# Minibinder design against a Zhongshania CheX-like protein

The target was the chemotaxis phosphatase CheX-like domain-containing protein from Zhongshania.

Target sequence: MSNKIIVPSQSSVSEMLSMLYGVEVDVDEVSSVNFSGVFIATFINDDGGTVAFCAADPSFVAYSGAALSMMPAGGAEDMIESGEFSKTSIDNFYEVINVCSRLLMSDSSMHLKLDKVLSPAEGEVVVNDFTASTTVGFSLKIPRYGVGKMAFCIS

Starting binder sequence: SDEEERALEEEFARLQSNALEAMDGYQDLKMSPERGTPAAIAELLSYQQQIEENADGGDEVYAKQKALAAEQQ

Predicted complex (target, then binder):
């Protein structure tokens, strides 16, 4: 129990992202999560073991990252259509998930940190090898950009 | 032209910078003890409007950049 990881709620995700972007972000919890073609952000414990991950579809990666640096909406759309994501876009997505990582922790919870972002191809091994005790998924509308989906998978 | 392309890049950078500054102002005020006062609520709305106006401007400039790139093919 002292090694507990906090499960983010719809309201906690909405509040965090709305604060981050300076605009209300509508967040809905979804009943199922599609792990095909997703980017993976891994969280590790102090021993370097992967204890959780965030799975995000290409739309969430593009829109959430674009909103962080005010990239044009057309640029985000172009990345989604091409499947080619710039280093800046991936770095921005990393930072968004890094901010959200606080939702997985409390003063008495397990300490974890964001490790890295994996492409859909790289992330398949992580998804296949991970046994989640809890999965919570979200559909998020990022104003001026669009709808993306992401999930937290927690050991 | 190179000069037209550069002018659009500079305009986008200005609009982006303005939007990011307003985001910072919003975040700072939202975290302050005054956040619930009528003056703070009005200022928070002003930051949101600034974010939207500058981001919309940036989207417009991006559309011009794409049109220029297509012309120069």
């Amino acid at each position: 129990m002292s090694n507990k990881i906090i499960v983010p709620s719809q309201s906690s995700v909405s509040e965090m992202l709305s604060m981050l972007y300076g605009v209300e972000v509508d967040v809905d919890e979804v009943s199922s999560v599609n792990f095909s073609g997703v980017f993976i952000a891994t969280f590790i414990n102090d021993d370097g073991g992967t204890v959780a991950f965030c799975a995000a579809d290409p739309s969430f990666v593009a829109y959430s990252g674009a909103a962080l640096s005010m990239m044009p909406a057309g640029g985000a759309e172009d990345m989604i259509e091409s499947g080619e994501f710039s280093k800046t876009s991936i770095d921005n997505f990393y930072e968004v998930i890094n901010v959200c990582s606080r939702l997985l922790m409390s003063d008495s919870s397990m300490h974890l940190k964001l490790d890295k972002v994996l492409s859909p191809a790289e992330g398949e091994v992580v998804v296949n090898d991970f046994t989640a005790s809890t999965t919570v998924g979200f559909s998020l509308k990022i104003p001026r950009y669009g709808v993306g989906k992401m999930a937290f998978c927690i050991s | 032209s190179d000069e037209e392309e550069r002018a659009l890049e500079e305009e986008f950078a200005r609009l982006q910078s303005n939007a990011l500054e307003a985001m910072d102002g919003y975040q700072d005020l939202k975290m302050s003890p005054e956040r619930g006062t009528p003056a703070a609520i009005a200022e928070l709305l002003s930051y949101q409007q600034q974010i939207e106006e500058n981001a919309d401007g940036g989207d417009e400039v991006y559309a011009k950049q794409k049109a220029l790139a297509a012309e120069q093919q």

All structures and effects on binding described here were computed predictions, not measurements.

## Step 1: Binder position 23

The first edit was Met23 to Lys, in the binder's first helix, where the methionine lay against target Tyr21. The modelled interface was about as good as before, so the starting design remained the baseline. Lysine kept the Tyr21 contact, reached target Met70 and hydrogen-bonded to the backbone of target Leu68. Burying a charge may have cost as much as these contacts gained.

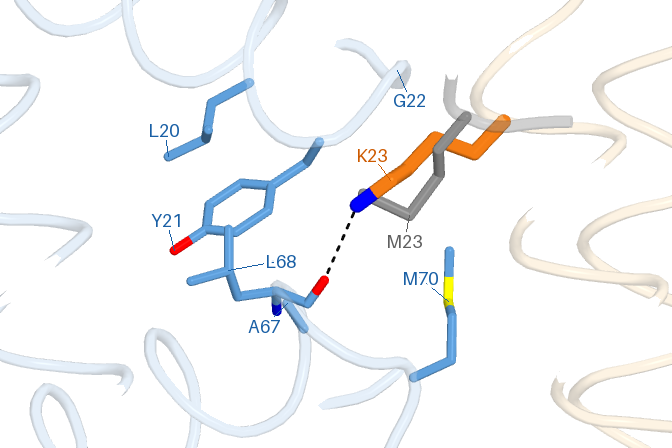
Met23 to Lys near target Tyr21, Leu68 and Met70, with the old side chain gray, the new one orange and target residues blue. Only one of the repeated predictions is pictured each time, with dashes for its possible hydrogen bonds; only those that persist from model to model count as bonds in the text.

## Step 2: Binder positions 16 and 51

Gln16 to Arg was combined with Ile51 to Val. Gln16 had hydrogen-bonded to the backbone of target Ser69, while Ile51, in the second helix, touched target Met70. The pair was inferior by the score and was dropped. The binder could not be placed reliably, and neither edit could be singled out as the cause.

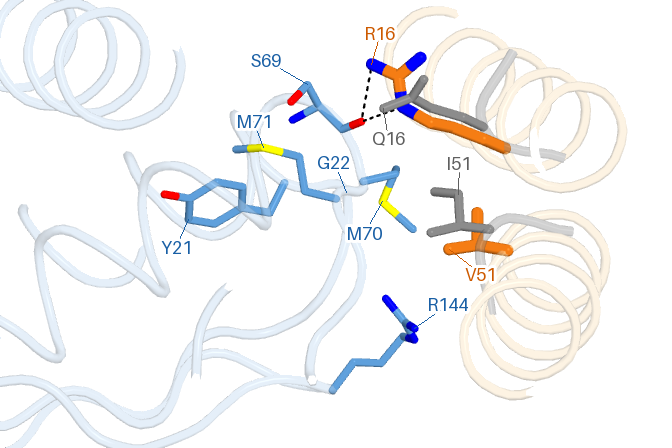
Gln16 to Arg and Ile51 to Val, with target Gly22, Ser69 and Met70.

## Step 3: Binder positions 31 and 62

This step made Met31 to Asn and Tyr62 to Val. Met31 had rested on target Met19. Tyr62 had covered target Pro72, Gly74 and Gly75 and hydrogen-bonded to Asp78. The variant was predicted to bind much more weakly and was discarded. No dependable binding arrangement emerged, plausibly because both ends of the interface lost nonpolar surface at once.

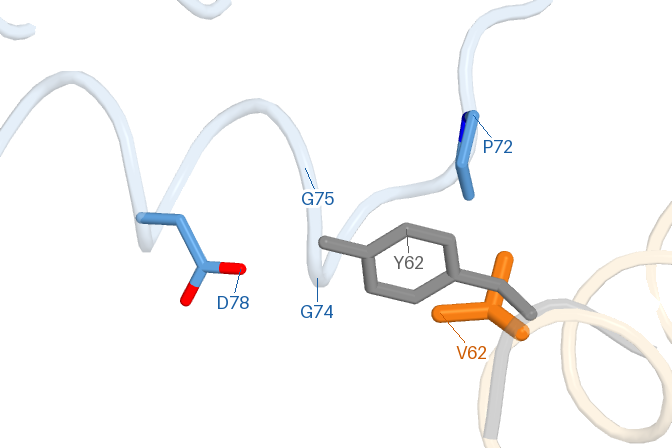
Tyr62 to Val, overlaid on the earlier design's pose, with target Pro72, Gly74, Gly75 and Asp78.

## Step 4: Binder position 23

Met23 to Arg again replaced the methionine beside target Tyr21. The modelled interface improved, and this became the baseline. Arginine touched target Tyr21, Gly22 and Met70 and hydrogen-bonded to the backbones of both Ala67 and Leu68. Binder Gln27 also gained a bond to the target's Met19 backbone, as it had in step 1. Arginine's branched tip could serve two backbone carbonyls where lysine had served one, which probably made the difference.

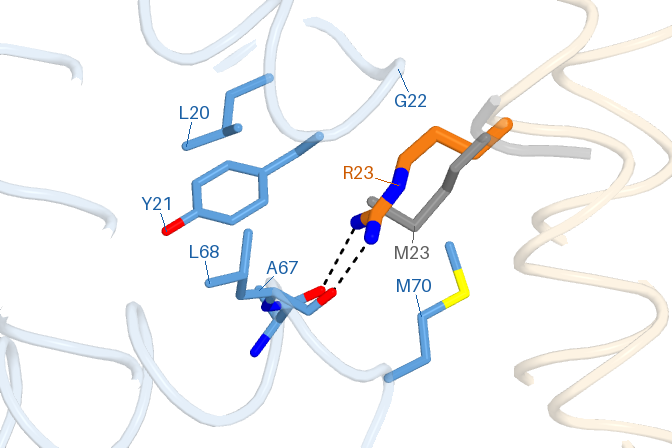
Met23 to Arg among target Tyr21, Gly22, Ala67, Leu68 and Met70.

## Step 5: Binder positions 56 and 58

Asp56 to Leu and Gly58 to Ile both fell in the second helix. Asp56 had only grazed target Arg144, and Gly58 had no consistent partner. Together they were superior by the score, and both were carried forward. Ile58 now met target Pro72, while Leu56 stayed peripheral and binder Arg23 lost its contact with target Gly22. The added nonpolar contact was a likely contributor, though both new residues also suit a helix better than the old ones.

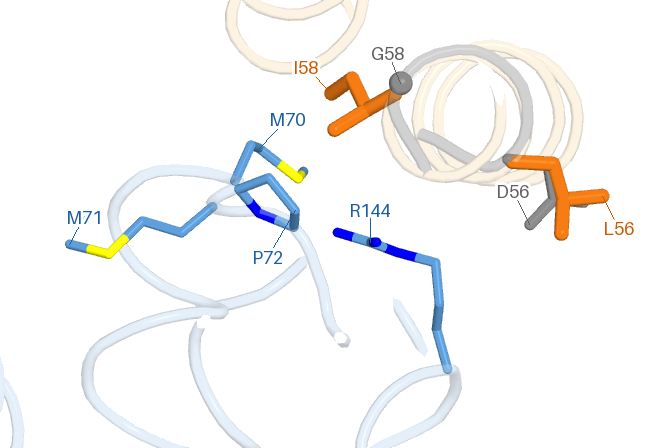
Gly58 to Ile and Asp56 to Leu, with target Met70, Pro72 and Arg144.

## Step 6: Binder positions 58 and 62

Ile58 to Trp came with Tyr62 to Thr. Both old residues had touched target Pro72, and Tyr62 also reached Gly74, Gly75 and Asp78. The modelled interface deteriorated sharply, and the baseline stood. The prediction gave no trustworthy placement. Crowding by tryptophan, loss of the tyrosine ring, or both could have been responsible.

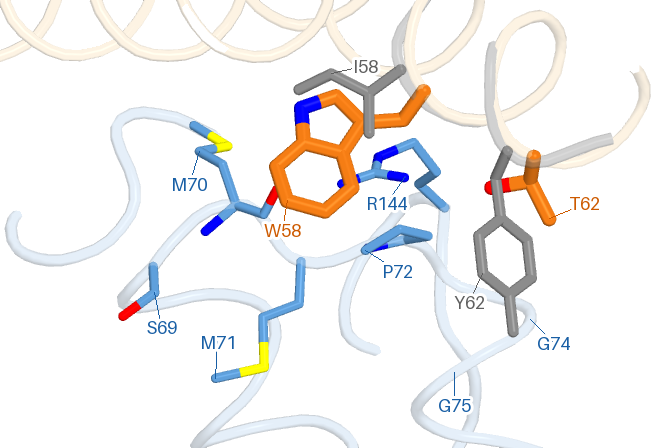
Tyr62 to Thr and Ile58 to Trp, overlaid on the earlier design's pose, with target Met70, Pro72, Gly74 and Gly75.

## Step 7: Binder position 51

Ile51 to Tyr changed a residue that, in the current baseline, sat against target Gly22. Predicted binding was far weaker, so isoleucine stayed. The tyrosine contacted target Met70 and Arg144 instead of Gly22, suggesting that a long, rigid ring did not fit the space isoleucine had filled.

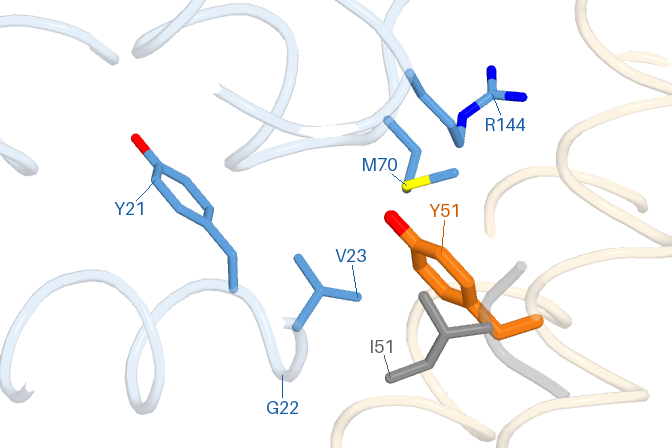
Ile51 to Tyr near target Gly22, Met70 and Arg144.

## Step 8: Binder position 62

Tyr62 to Ser tested on its own the residue spanning target Pro72, Gly74, Gly75 and Asp78. The design was inferior by the score and was set aside. Serine retained only the Pro72 contact. Glycines leave their backbone exposed for a flat ring to cover, and serine was evidently too short to do that or to bring its hydroxyl to Asp78. This also fitted steps 3 and 6, where the tyrosine had been shortened.

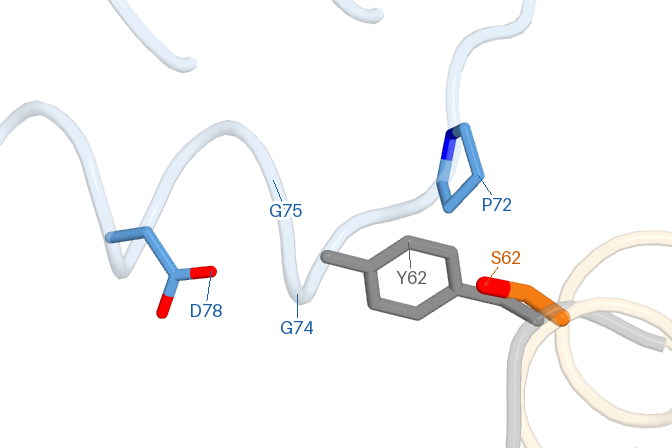
Tyr62 to Ser, with target Pro72, Gly74, Gly75 and Asp78.

## Step 9: Binder positions 12 and 59

The edits were Phe12 to Trp and Asp59 to Glu. Phe12 had leaned on target Pro72. Asp59 had hydrogen-bonded to the backbone of target Ala73 and formed a salt bridge with Arg144. The modelled interface deteriorated, and neither edit was kept. Trp12 still touched Pro72. Glu59 kept the Ala73 bond and lay against Pro72 and Ala73, but left Arg144. The lost salt bridge was a plausible cause, although tryptophan's effect was not separated.

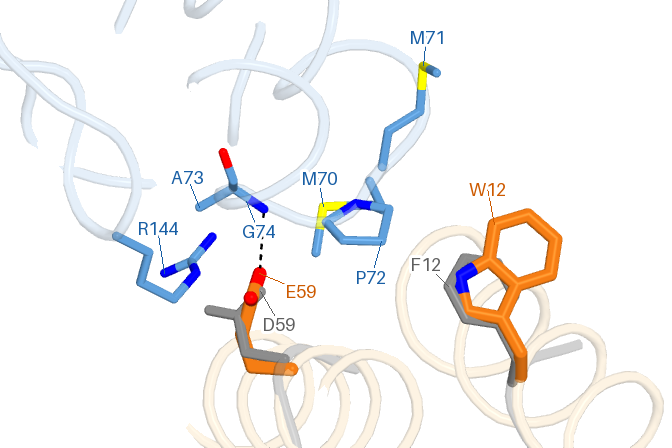
Asp59 to Glu and Phe12 to Trp around target Pro72, Ala73 and Arg144.

## Step 10: Binder positions 16 and 23

Gln16 to Ile was paired with Arg23 to Tyr. Gln16 had bonded to the target backbone at Ser69, and Arg23 at Ala67 and Leu68, besides touching Tyr21 and Met70. The pair was predicted to bind far more weakly and was rejected. The binder's position became uncertain. Isoleucine has no side-chain donor and tyrosine cannot mimic arginine's tip, so several backbone bonds were probably lost together.

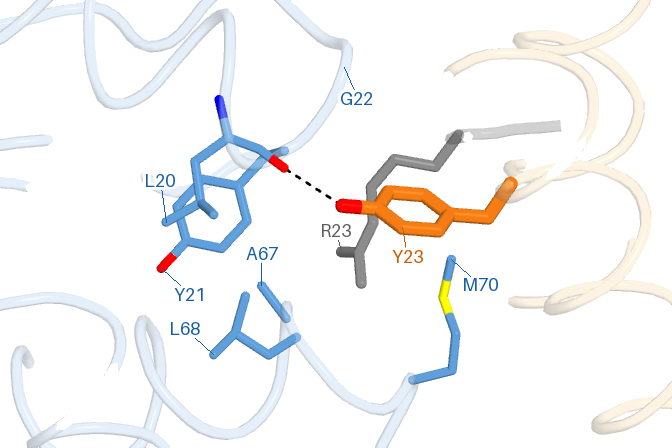
Arg23 to Tyr, with target Tyr21, Ala67, Leu68 and Met70.

## Step 11: Binder positions 27 and 51

This step combined Gln27 to Arg with Ile51 to Phe. Gln27 had hydrogen-bonded to the backbones of target Met19 and Leu20, and Ile51 touched target Gly22. By the score the result was far inferior, leaving the baseline unchanged. Arg27 still touched Met19 but kept only the Leu20 bond, and Phe51 turned to target Met70 and Arg144. Binder Tyr26 and Lys30 lost target Gly22 and Met19, respectively, despite new contacts elsewhere. The resemblance to step 7 made the ring at position 51 a suspect, without clearing the arginine.

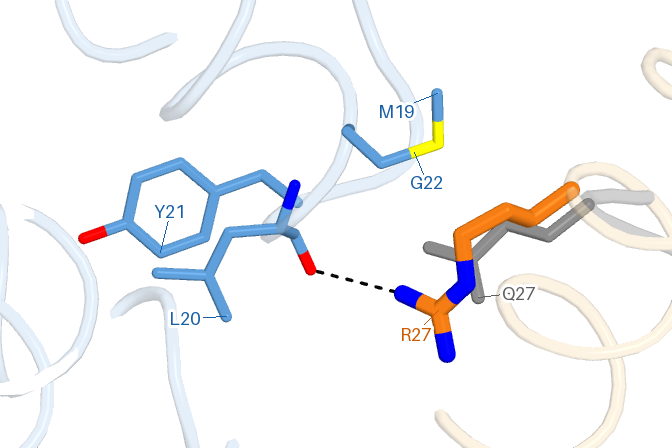
Gln27 to Arg, with the old binder overlaid on the new pose, beside target Met19 and Leu20.

## Step 12: Binder positions 48 and 58

Gln48 to Thr accompanied Ile58 to Val. Gln48 had merely brushed target Gly22, Val23 and Glu24, and Ile58 lay on target Pro72. Tighter binding was predicted, and both edits entered the baseline. Thr48 hydrogen-bonded to the Gly22 backbone and touched Val23, while Val58 retained Pro72. Binder Gln16 and Ile51 gained contacts with target Met70, and binder Leu20 with target Ser69. Threonine's hydroxyl and methyl seemed well matched to this loop, though that edit was not isolated.

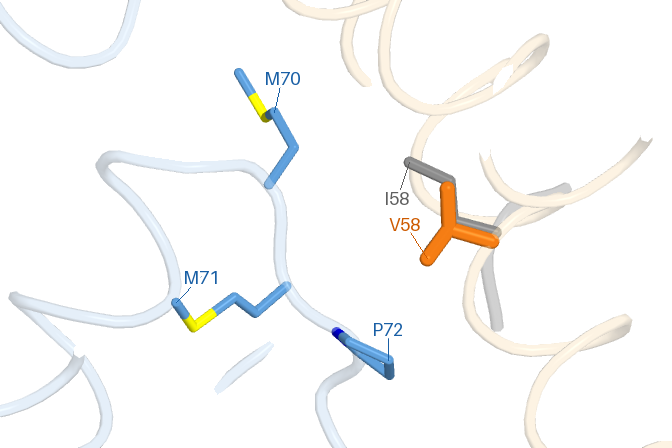
Ile58 to Val beside target Met70, Met71 and Pro72.

## Step 13: Binder position 19

Ala19 to Gln enlarged a first-helix residue that faced target Met70. The modelled interface deteriorated greatly, so alanine was retained. Glutamine still touched Met70, and a few contacts appeared elsewhere, but binder Phe12, Gln16 and Leu20 lost contacts with target Pro72, Met70 and Ser69, respectively. The larger polar side chain probably wedged this part of the helix away from the target.

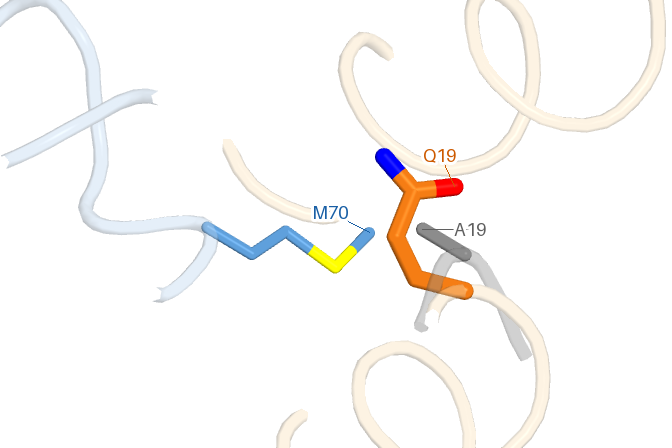
Ala19 to Gln beside target Met70.

## Step 14: Binder positions 55 and 58

Ala55 to Gly was made together with Val58 to Ile. Ala55 had touched target Arg144 and hydrogen-bonded to it through its own backbone, and Val58 touched target Pro72. The pair was superior by the score and became the baseline. Gly55 kept the backbone bond, Ile58 reached both target Met70 and Pro72, and binder Ile51 gained target Val23. Binder Gln16, Leu20 and Arg23 each lost a contact. Removing a methyl may have let the second helix settle closer while isoleucine filled more space.

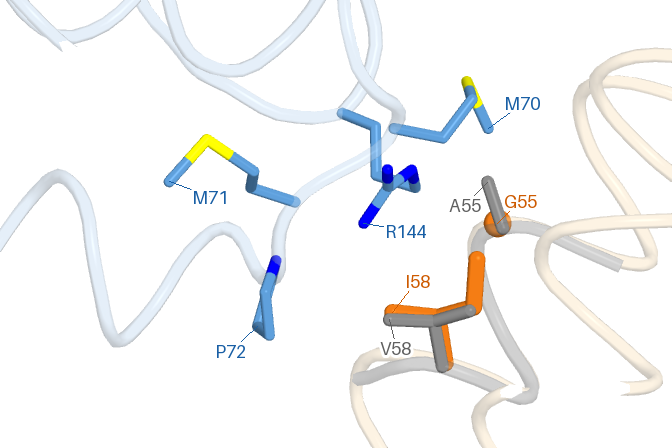
Val58 to Ile and Ala55 to Gly, with target Met70, Pro72 and Arg144.

## Step 15: Binder position 56

Leu56 to Gln altered a residue in only glancing contact with target Arg144. Predicted binding was essentially unchanged, and leucine stayed. Glutamine was just as marginal, suggesting that the interface asked little of this side chain.

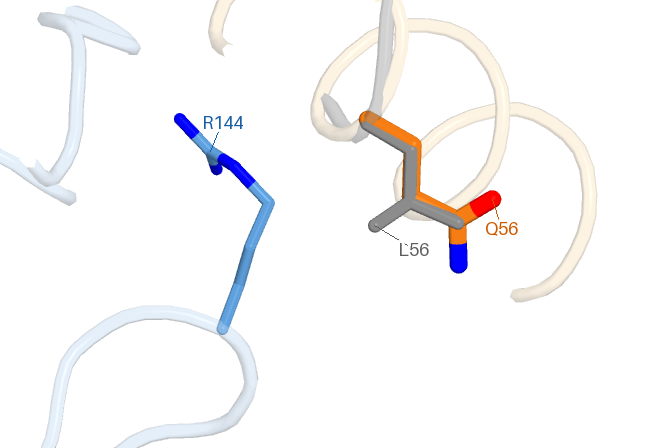
Leu56 to Gln near target Arg144.

## Step 16: Binder position 55

Gly55 to Asp put an acid on the residue whose backbone bonded to target Arg144. The design was predicted to bind much more weakly and was not adopted. Aspartate kept that bond and added a salt bridge to Arg144. However, binder Ile51 lost target Met70, binder Tyr62 lost target Gly75, and binder Lys66 lost its salt bridge to target Asp78. Making room for the side chain apparently displaced the helix, costing more than the new charge pair returned.

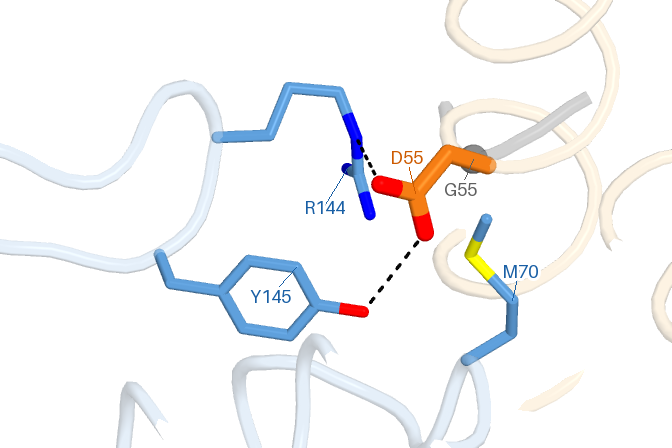
Gly55 to Asp, with target Met70, Arg144 and Tyr145.

## Step 17: Binder positions 23 and 41

Arg23 to Gln was tried with Ile41 to Lys. Arg23 had touched target Tyr21 and bonded to the Ala67 and Leu68 backbones, whereas Ile41 had no regular target contact. The modelled interface held roughly level, and the baseline was kept. Gln23 bonded to the target's Tyr21 and Ala67 backbones and touched Tyr21 and Met70, while Lys41 stayed clear of the target. This suggested that bonding to two backbone groups mattered more at position 23 than positive charge.

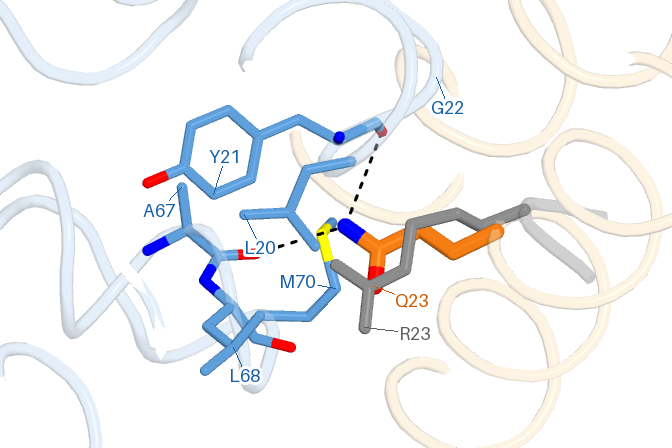
Arg23 to Gln among target Tyr21, Ala67, Leu68 and Met70.

## Step 18: Binder positions 20 and 27

The edits were Leu20 to Phe and Gln27 to His. Leu20 had touched target Met70, and Gln27 bonded to the backbones of target Met19 and Leu20. The variant was comparable by the score and was not carried forward. His27 preserved both bonds, and Phe20 touched target Ser69 as well as Met70. Binder Gln16 and Arg23 gained contacts while Ile51, Ile58 and Asp59 each lost one, so the changes may have cancelled.

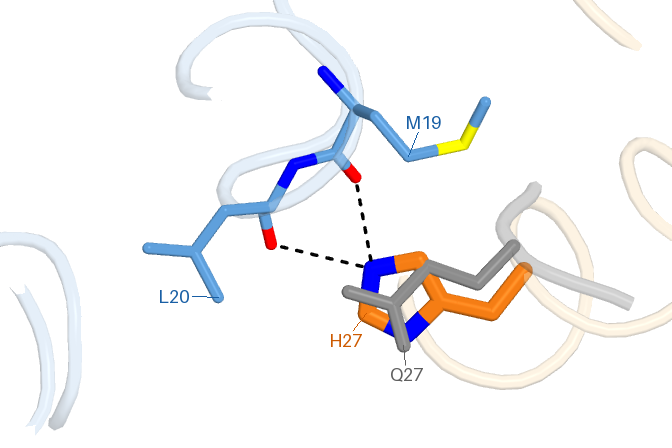
Gln27 to His beside target Met19 and Leu20.

## The final design and what the target wants

The best design came from step 14. It carried Met23 to Arg, Gln48 to Thr, Ala55 to Gly, Asp56 to Leu and Gly58 to Ile, and its confidently modelled interface was far superior to the starting one by the score.

Final binder sequence: SDEEERALEEEFARLQSNALEARDGYQDLKMSPERGTPAAIAELLSYTQQIEENGLGIDEVYAKQKALAAEQQ

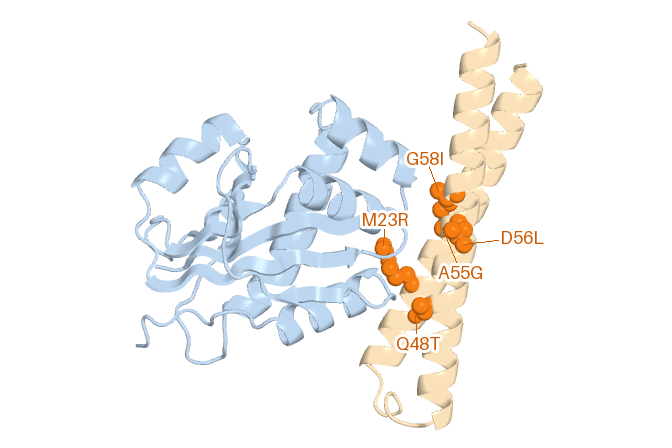
The whole final complex, with the target pale blue, the binder pale orange and side chains that differ from the start as orange spheres.

The predictions favored hydrogen bonds from the binder to the target's exposed backbone: Arg or possibly Gln at position 23, Gln or possibly His at 27, and Thr at 48. Gln16, which bonded to target Ser69, was replaced only in paired edits, both unfavorable.

Around target Met70 and Pro72, the models preferred modest nonpolar side chains, namely binder Ala19, Ile51 and Ile58. Binder Tyr62 suited the target's Gly74 and Gly75 surface and reached Asp78. The best design also paired binder Asp59 with target Arg144 and binder Lys66 with target Asp78, while position 56 appeared tolerant.

The predictions argued against shortening Tyr62, placing an aromatic ring at 51, or putting larger polar residues in the tight spaces at 19 and 55, even when doing so added a salt bridge.